Designing a minibinder for an McjB domain protein

A methionine sits on a strand of this target, in a site that mixes hydrophobic and charged side chains. The target is a microcin J25-processing protein McjB C-terminal domain-containing protein from Bacillaceae. Every structure and binding effect described here is inferred by computation, not observed in an experiment.

Target sequence: MPRVIRKVKKFIKMDFKLKCLMMEAFIFLARGRFLKLLPFAKVAPSLGEESMETEVQVNGNEKMIKDVSLAIETMSKYTFWESACLVQAIAATRMLNRRKIPTTLYLGIARDPAGKMEAHAWVRSGSHYVTGARGKQRFTVVNTFAGGMSKRGEKNEGIRRN

Starting binder: MTPEERRAILRRIQAAYRAAKTPEGRARYREFARKQVRILIAAHNGGADPWSDEEVDEALAVMEKFMPDGPPVDPPKV

Predicted structure:
């Protein structure tokens, strides 16, 4: 008898956690539409260090990374407005970085067969591509942003304060 | 191309972009940046560079939309 109650509570908590992530994804996707109205320079600091990439190995975060990926993918399909690849990439970066999980946001360019320029944004965390992985191989990487790093990447230098 | 080589190219483009504060400086930046972008394109395409000058300029315009302006303002060196 108590066992059934515990199993039901675990099932409810699992649903609730995923529901919370999906609501968080919806909020970040909605905010991202408004962030596109700003100069990119105001958005870029929140994405991390320009031209840097985070390490492929991410310790202990794989489930959260996959849950965030699923939440953003699901919510971007569920909303009736179009969420551009950059908006999805920003949302993923912010959701993971607020949890101290390292991310790399990539910006890439390619030409379609008619010669028209295309741009694409995608996000990696550890060895997992969180958003935008489909078709990324066509794109030449032309910028990156590494976020979610703490002091670990700091090189210590001494000091030459003199 | 390795990630380190890509980073070096990107940082050169970004530094030149941020240093170019006048219309004339931006013209010089663009000439330099075209050469660097062609290196990125050629590496991605296995050494082939099929892009015209106009297509490279269009690529550069897209890249500039996503470069943070302005920067950290360097302190003056007296």
């Amino acid at each position: 008898m108590p066992r059934v109650i515990r199993k039901v509570k675990k099932f409810i908590k699992m649903d609730f956690k995923l529901k919370c992530l999906m609501m968080e994804a919806f909020i970040f996707l909605a905010r991202g539409r408004f962030l596109k109205l700003l100069p990119f320079a105001k958005v870029a600091p929140s994405l991390g260090e320009e031209s840097m990439e985070t390490e492929v190995q991410v310790n202990g975060n794989e489930k959260m990374i996959k849950d965030v990926s699923l939440a953003i993918e699901t919510m971007s399909k569920y909303t009736f407005w179009e969420s551009a690849c950059l908006v999805q990439a920003i949302a993923a970066t912010r959701m993971l970085n607020r949890r101290k999980i390292p991310t790399t946001l990539y910006l890439g360019i390619a030409r379609d067969p008619a010669g028209k320029m295309e741009a694409h944004a995608w996000v990696r965390s550890g060895s997992h591509y969180v958003t935008g992985a489909r078709g990324k191989q066509r794109f030449t990487v032309v910028n990156t942003f590494a976020g979610g790093m703490s002091k670990r990447g700091e090189k210590n230098e001494g000091i030459r304060r003199n | 191309m390795t990630p380190e080589e890509r980073r070096a190219i990107l940082r050169r483009i970004q530094a030149a972009y941020r240093a170019a504060k006048t219309p004339e400086g931006r013209a010089r930046y663009r000439e330099f940046a075209r050469k660097q972008v062609r290196i990125l394109i050629a590496a991605h395409n296995g050494g082939a560079d099929p892009w015209s000058d106009e297509e490279v300029d269009e690529a550069l315009a897209v890249m500039e939309k996503f470069m943070p302006d302005g920067p950290p303002v360097d302190p003056p060196k007296v």

That methionine is the target's M117. The 78-residue binder lays helix 3 across it and the target's L107, I109 and V142. Helix 1 faces the target's acidic stretch from E49 to E53, and helix 2 meets its Q137 to T140. Each step makes replacements in the working design, the best binder so far, and is compared with it.

A59L/M63G/D69T ranks far worse. A59 originally rests on the target's M117 and M63 on its V142, while D69 hardly reaches the target. The variant cannot be placed reliably. Glycine removes a hydrophobic side chain and may weaken helix 3, though its effect is not isolated.

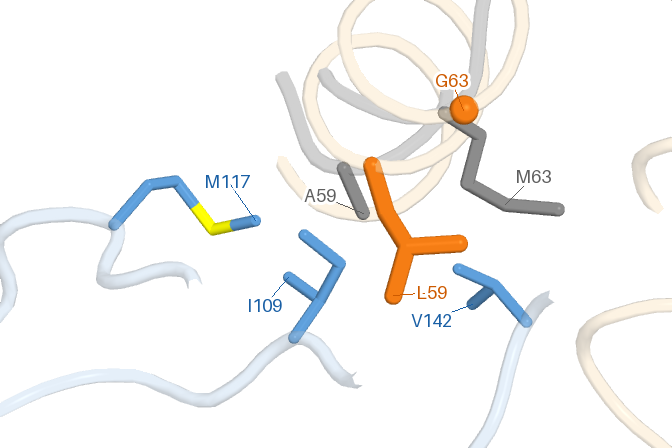
A59L and M63G, with old side chains in gray, new ones in orange, and target I109, M117 and V142 in blue. Only one of the repeated predictions is pictured each time, with dashes for its possible hydrogen bonds; the text goes by what most predictions agree on, which may be fewer bonds.

L10H/H44F/E55D also ranks far worse, with no dependable pose. L10 had covered the target's V142 and N143, H44 had hydrogen-bonded to its Q137 and R138 backbone, and E55 had paired with its R111. A phenylalanine side chain cannot make those hydrogen bonds, and aspartate has a shorter reach than glutamate.

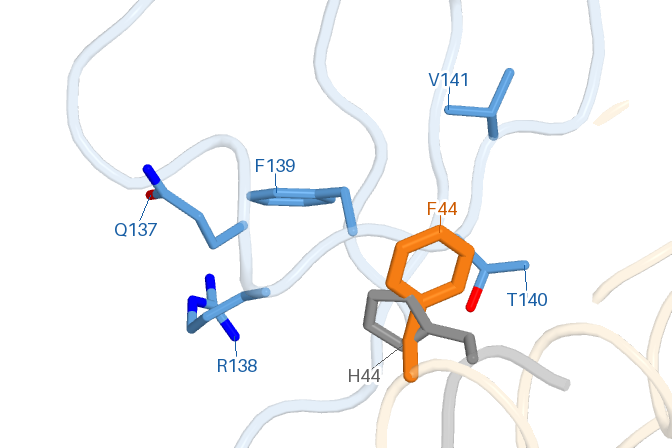
H44F, laid onto the earlier pose, beside target Q137 to V141.

With L10Y/Q14H, the ranking is far worse. Y10 keeps leucine's partners, but H14 exchanges glutamine's hydrogen bonds to the target's S51 and N143 for one to its E50. Losing that link between a loop and a strand is a plausible cause.

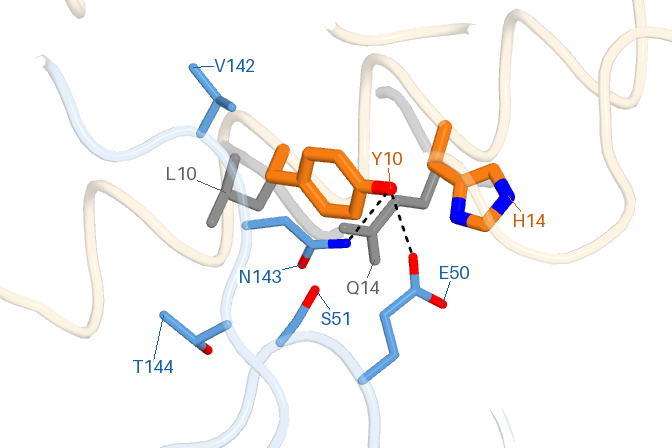
L10Y and Q14H near target E50, S51, V142 and N143.

H44N/E58R/F66L ranks about the same and is not kept. N44 still hydrogen-bonds to the target backbone and adds a bond to its T140. R58 leaves the target's M117 for its G115 backbone, and L66 holds its L107 but releases its F40. Gains and losses may cancel.

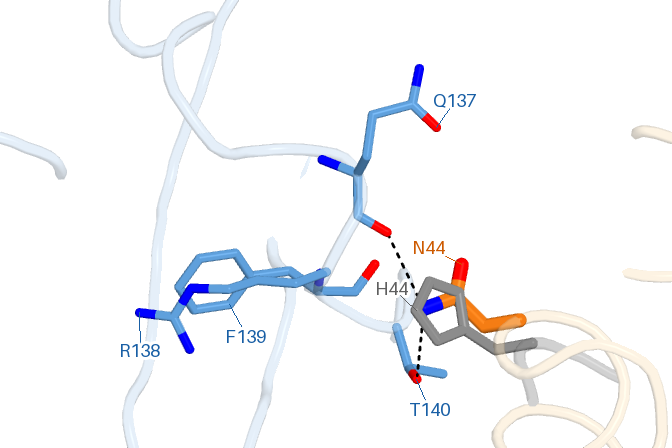
H44N beside target Q137, R138, F139 and T140.

L10V/F66M leaves the ranking essentially unchanged, so the starting binder remains the working design. V10 still reaches the target's V142 and N143, and M66 retains its L107 without its F40. Both positions seem to tolerate another hydrophobic side chain.

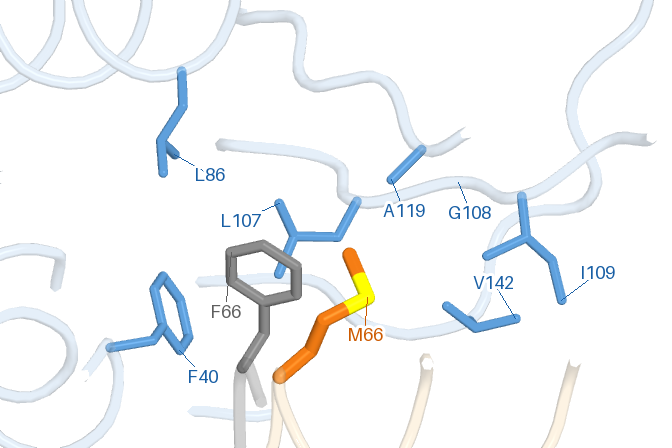
F66M among target F40, L107, I109 and A119.

The step R6A/R11N/Q14E ranks far worse and yields no trustworthy pose. It removes the arginines that paired with the target's E53 and E49, and puts a negative charge where Q14 lay against its E50. An acidic surface would be expected to disfavor all of this.

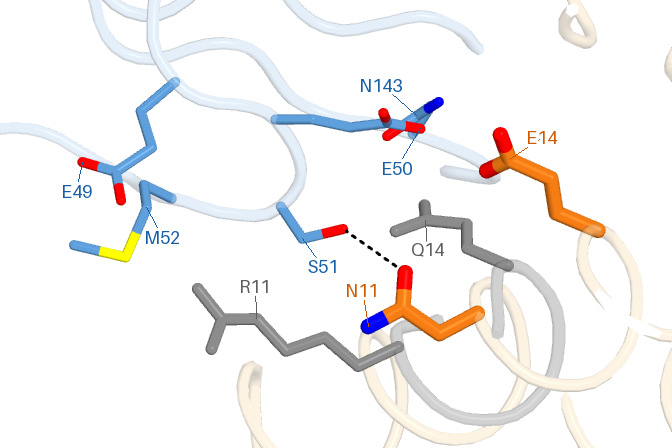
Q14E and R11N near target E49, E50, S51 and N143.

H44N/K77W ranks better and becomes the working design. In place of histidine's bonds, N44 hydrogen-bonds to the target's F139 backbone and T140. W77 lies against the target's L86, whereas lysine had no steady partner. Either replacement could contribute.

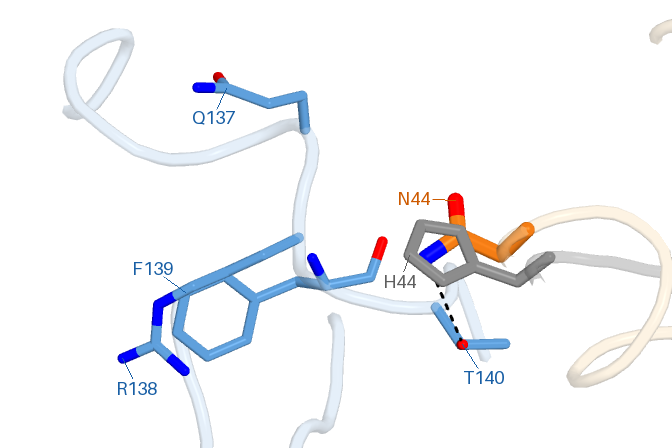
H44N with target Q137 to T140.

Q14N/L40F comes out far worse. Asparagine is a methylene shorter than glutamine, and N14 loses the hydrogen bonds to the target's E50, S51 and N143, suggesting that reach matters. F40 meets the target's V142, where leucine only grazed that strand, but the binder's N44 loses its backbone bond.

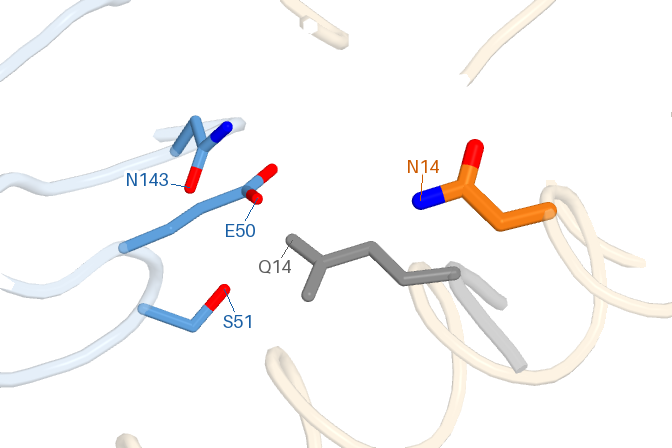
Q14N near target E50, S51 and N143.

D49R/A59F/P76E ranks better, and all three replacements are carried forward. A59 only brushed the target's I109 and M117, whereas F59 presses against both and extends to its T140 and V142. Filling this largely hydrophobic space is the likeliest explanation, since E76 makes no steady contact and R49 brings a like charge near the target's R111.

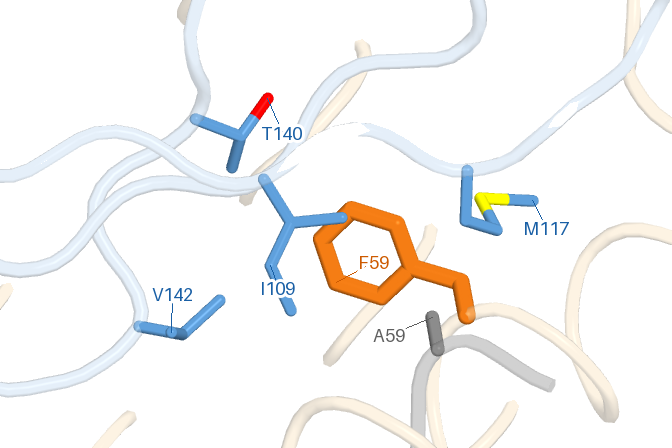
A59F among target I109, M117, T140 and V142.

For L40Q/I41H/M63Y, the result is far worse. Q40 settles on the target's T140, H41 loses isoleucine's marginal contact, and Y63 touches its V142 as methionine did. The binder's R7 loses a salt bridge to the target's E53. The new side chains may disturb how the helices sit, but the local contacts explain little.

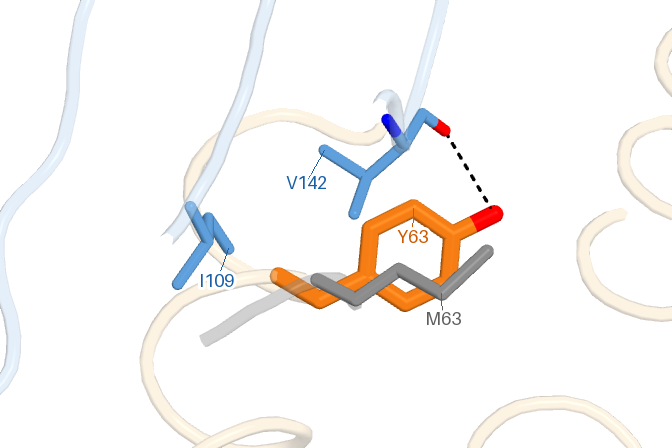
M63Y beside target I109 and V142.

L10A/K65M ranks far worse. A10 still touches the target's V142, and position 65 remains peripheral, but the binder's R6 loses its hold on the target's E53 and V141. Since valine was tolerated, alanine may be too small to keep helix 1 seated.

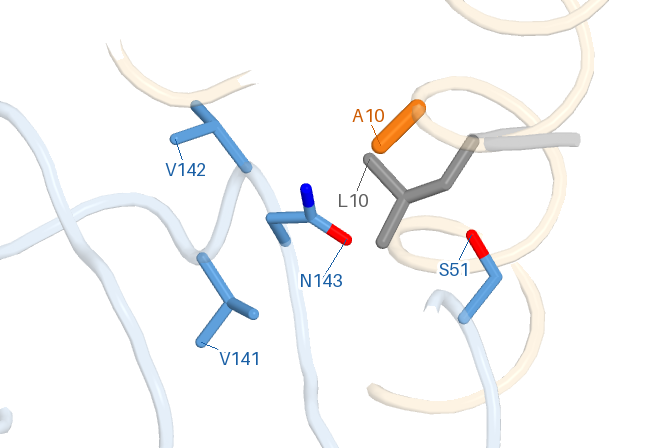
L10A near target S51, V141, V142 and N143.

M63F/P68N ranks worse. F63 keeps methionine's contact with the target's V142, but N68 gives up proline's packing against its A44, E50 and F145. The pose shifts, and the binder's Q14 loses its bond to the target's S51. Proline may help anchor this loop.

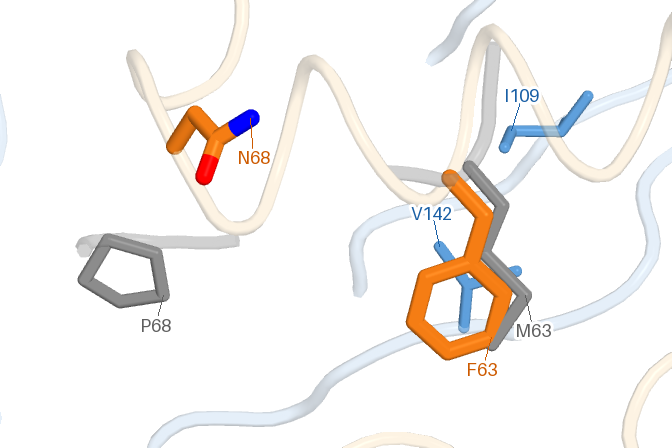
P68N and M63F, with the old binder laid onto the new pose, and target I109 and V142.

E58R/F66L ranks better and joins the working design. R58 trades packing against the target's M117 for a hydrogen bond to its G115 backbone. L66 keeps the target's L107 and meets its I109 instead of its A119. The backbones of binder residues R49 and P50 also gain bonds to the target's R111. This pair made no difference alongside H44N in the starting binder, so its value appears to depend on context, perhaps on F59.

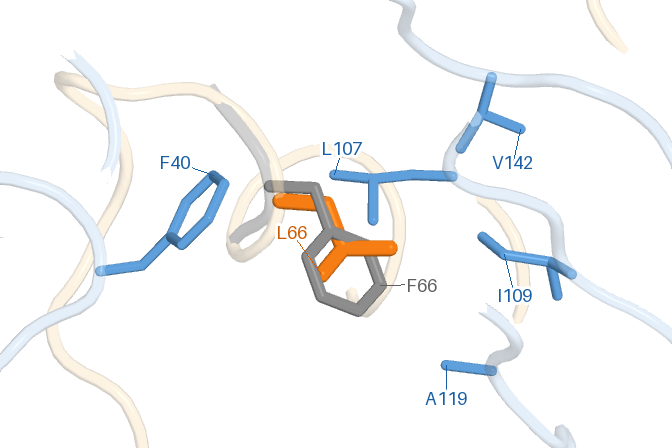
F66L among target F40, L107, I109, A119 and V142.

R6P/Q14S/L40S ranks far worse, and its placement is uncertain. Proline cannot replace R6's salt bridge to the target's E53 and may distort helix 1. S14 is probably too short to span the target's S51 and N143, while L40 had little target contact to lose.

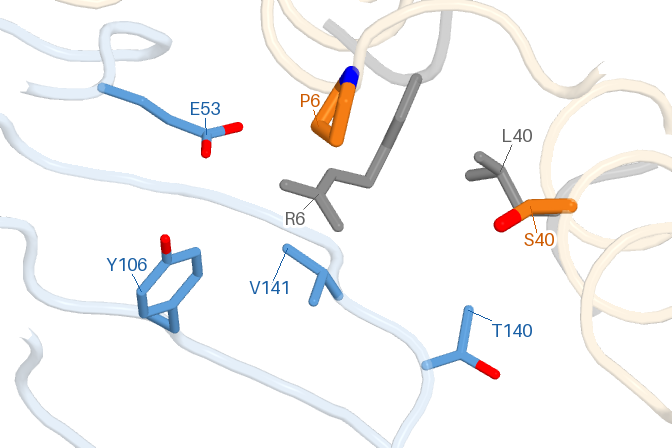
R6P and L40S, laid onto the earlier pose, near target E53, Y106, T140 and V141.

With R6M/R49V, the design ranks far worse and adopts a different pose. The arginines had contacted the target's E53, V141 and R111; M6 and V49 instead meet its E24 and F34. Losing the salt bridge at position 6 may remove a guide to orientation.

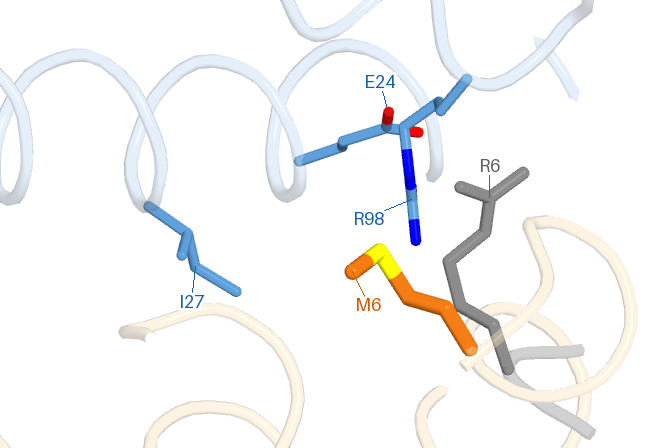
R6M, with the old binder laid onto the new pose, near target E24, I27 and R98.

P50E/F59I/V62M ranks far worse. I59 keeps the target's I109 and M117 but falls short of its T140 and V142. M62 loses the target's M117, and E50 in the binder lacks proline's backbone bond to the target's R111. Thinner coverage of the strands is a likely cause.

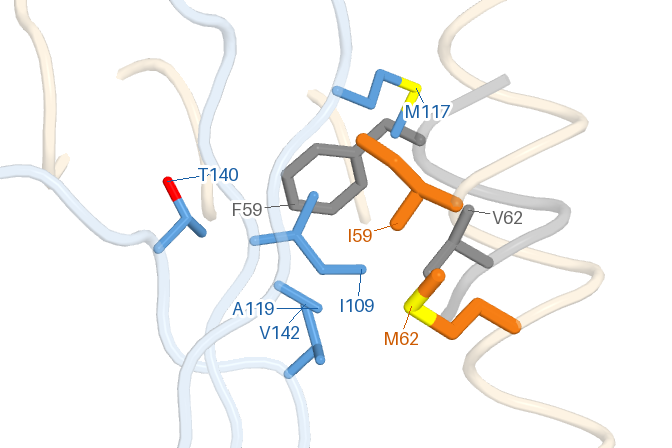
F59I and V62M among target I109, M117, T140 and V142.

The best design carries H44N/D49R/E58R/A59F/F66L/P76E/K77W. It ranks far better than the start, and its interface is predicted with confidence.

Final binder: MTPEERRAILRRIQAAYRAAKTPEGRARYREFARKQVRILIAANNGGARPWSDEEVDRFLAVMEKLMPDGPPVDPEWV

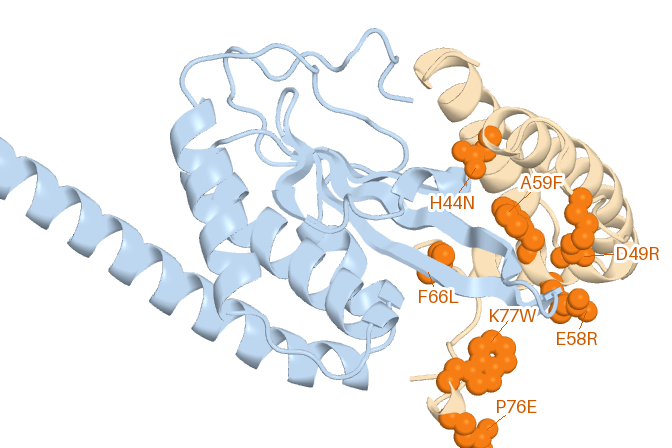
The final complex, with the target pale blue, the binder pale orange, and side chains that differ from the start as orange spheres.

The predictions favor a hydrophobic face on helix 3 over the target's L107, I109, M117 and V142: a large aromatic at 59, supported by V62, M63 and L66, with P68 in the following loop. On helix 1 they favor arginines at 6, 7 and 18 opposite the target's E53 and E50, a medium aliphatic residue at 10, and glutamine at 14 to link the target's S51 and N143. Position 44 suits a hydrogen-bond donor such as asparagine, while binder residues 49 to 51 and E55 gather around the target's R111.

They disfavor replacing Q14 or R6, shrinking position 10 to alanine, putting glycine or an aromatic at 63, and removing P68. Each of these changes came with others, so the strongest warnings are those that recur, at positions 6, 14 and 63.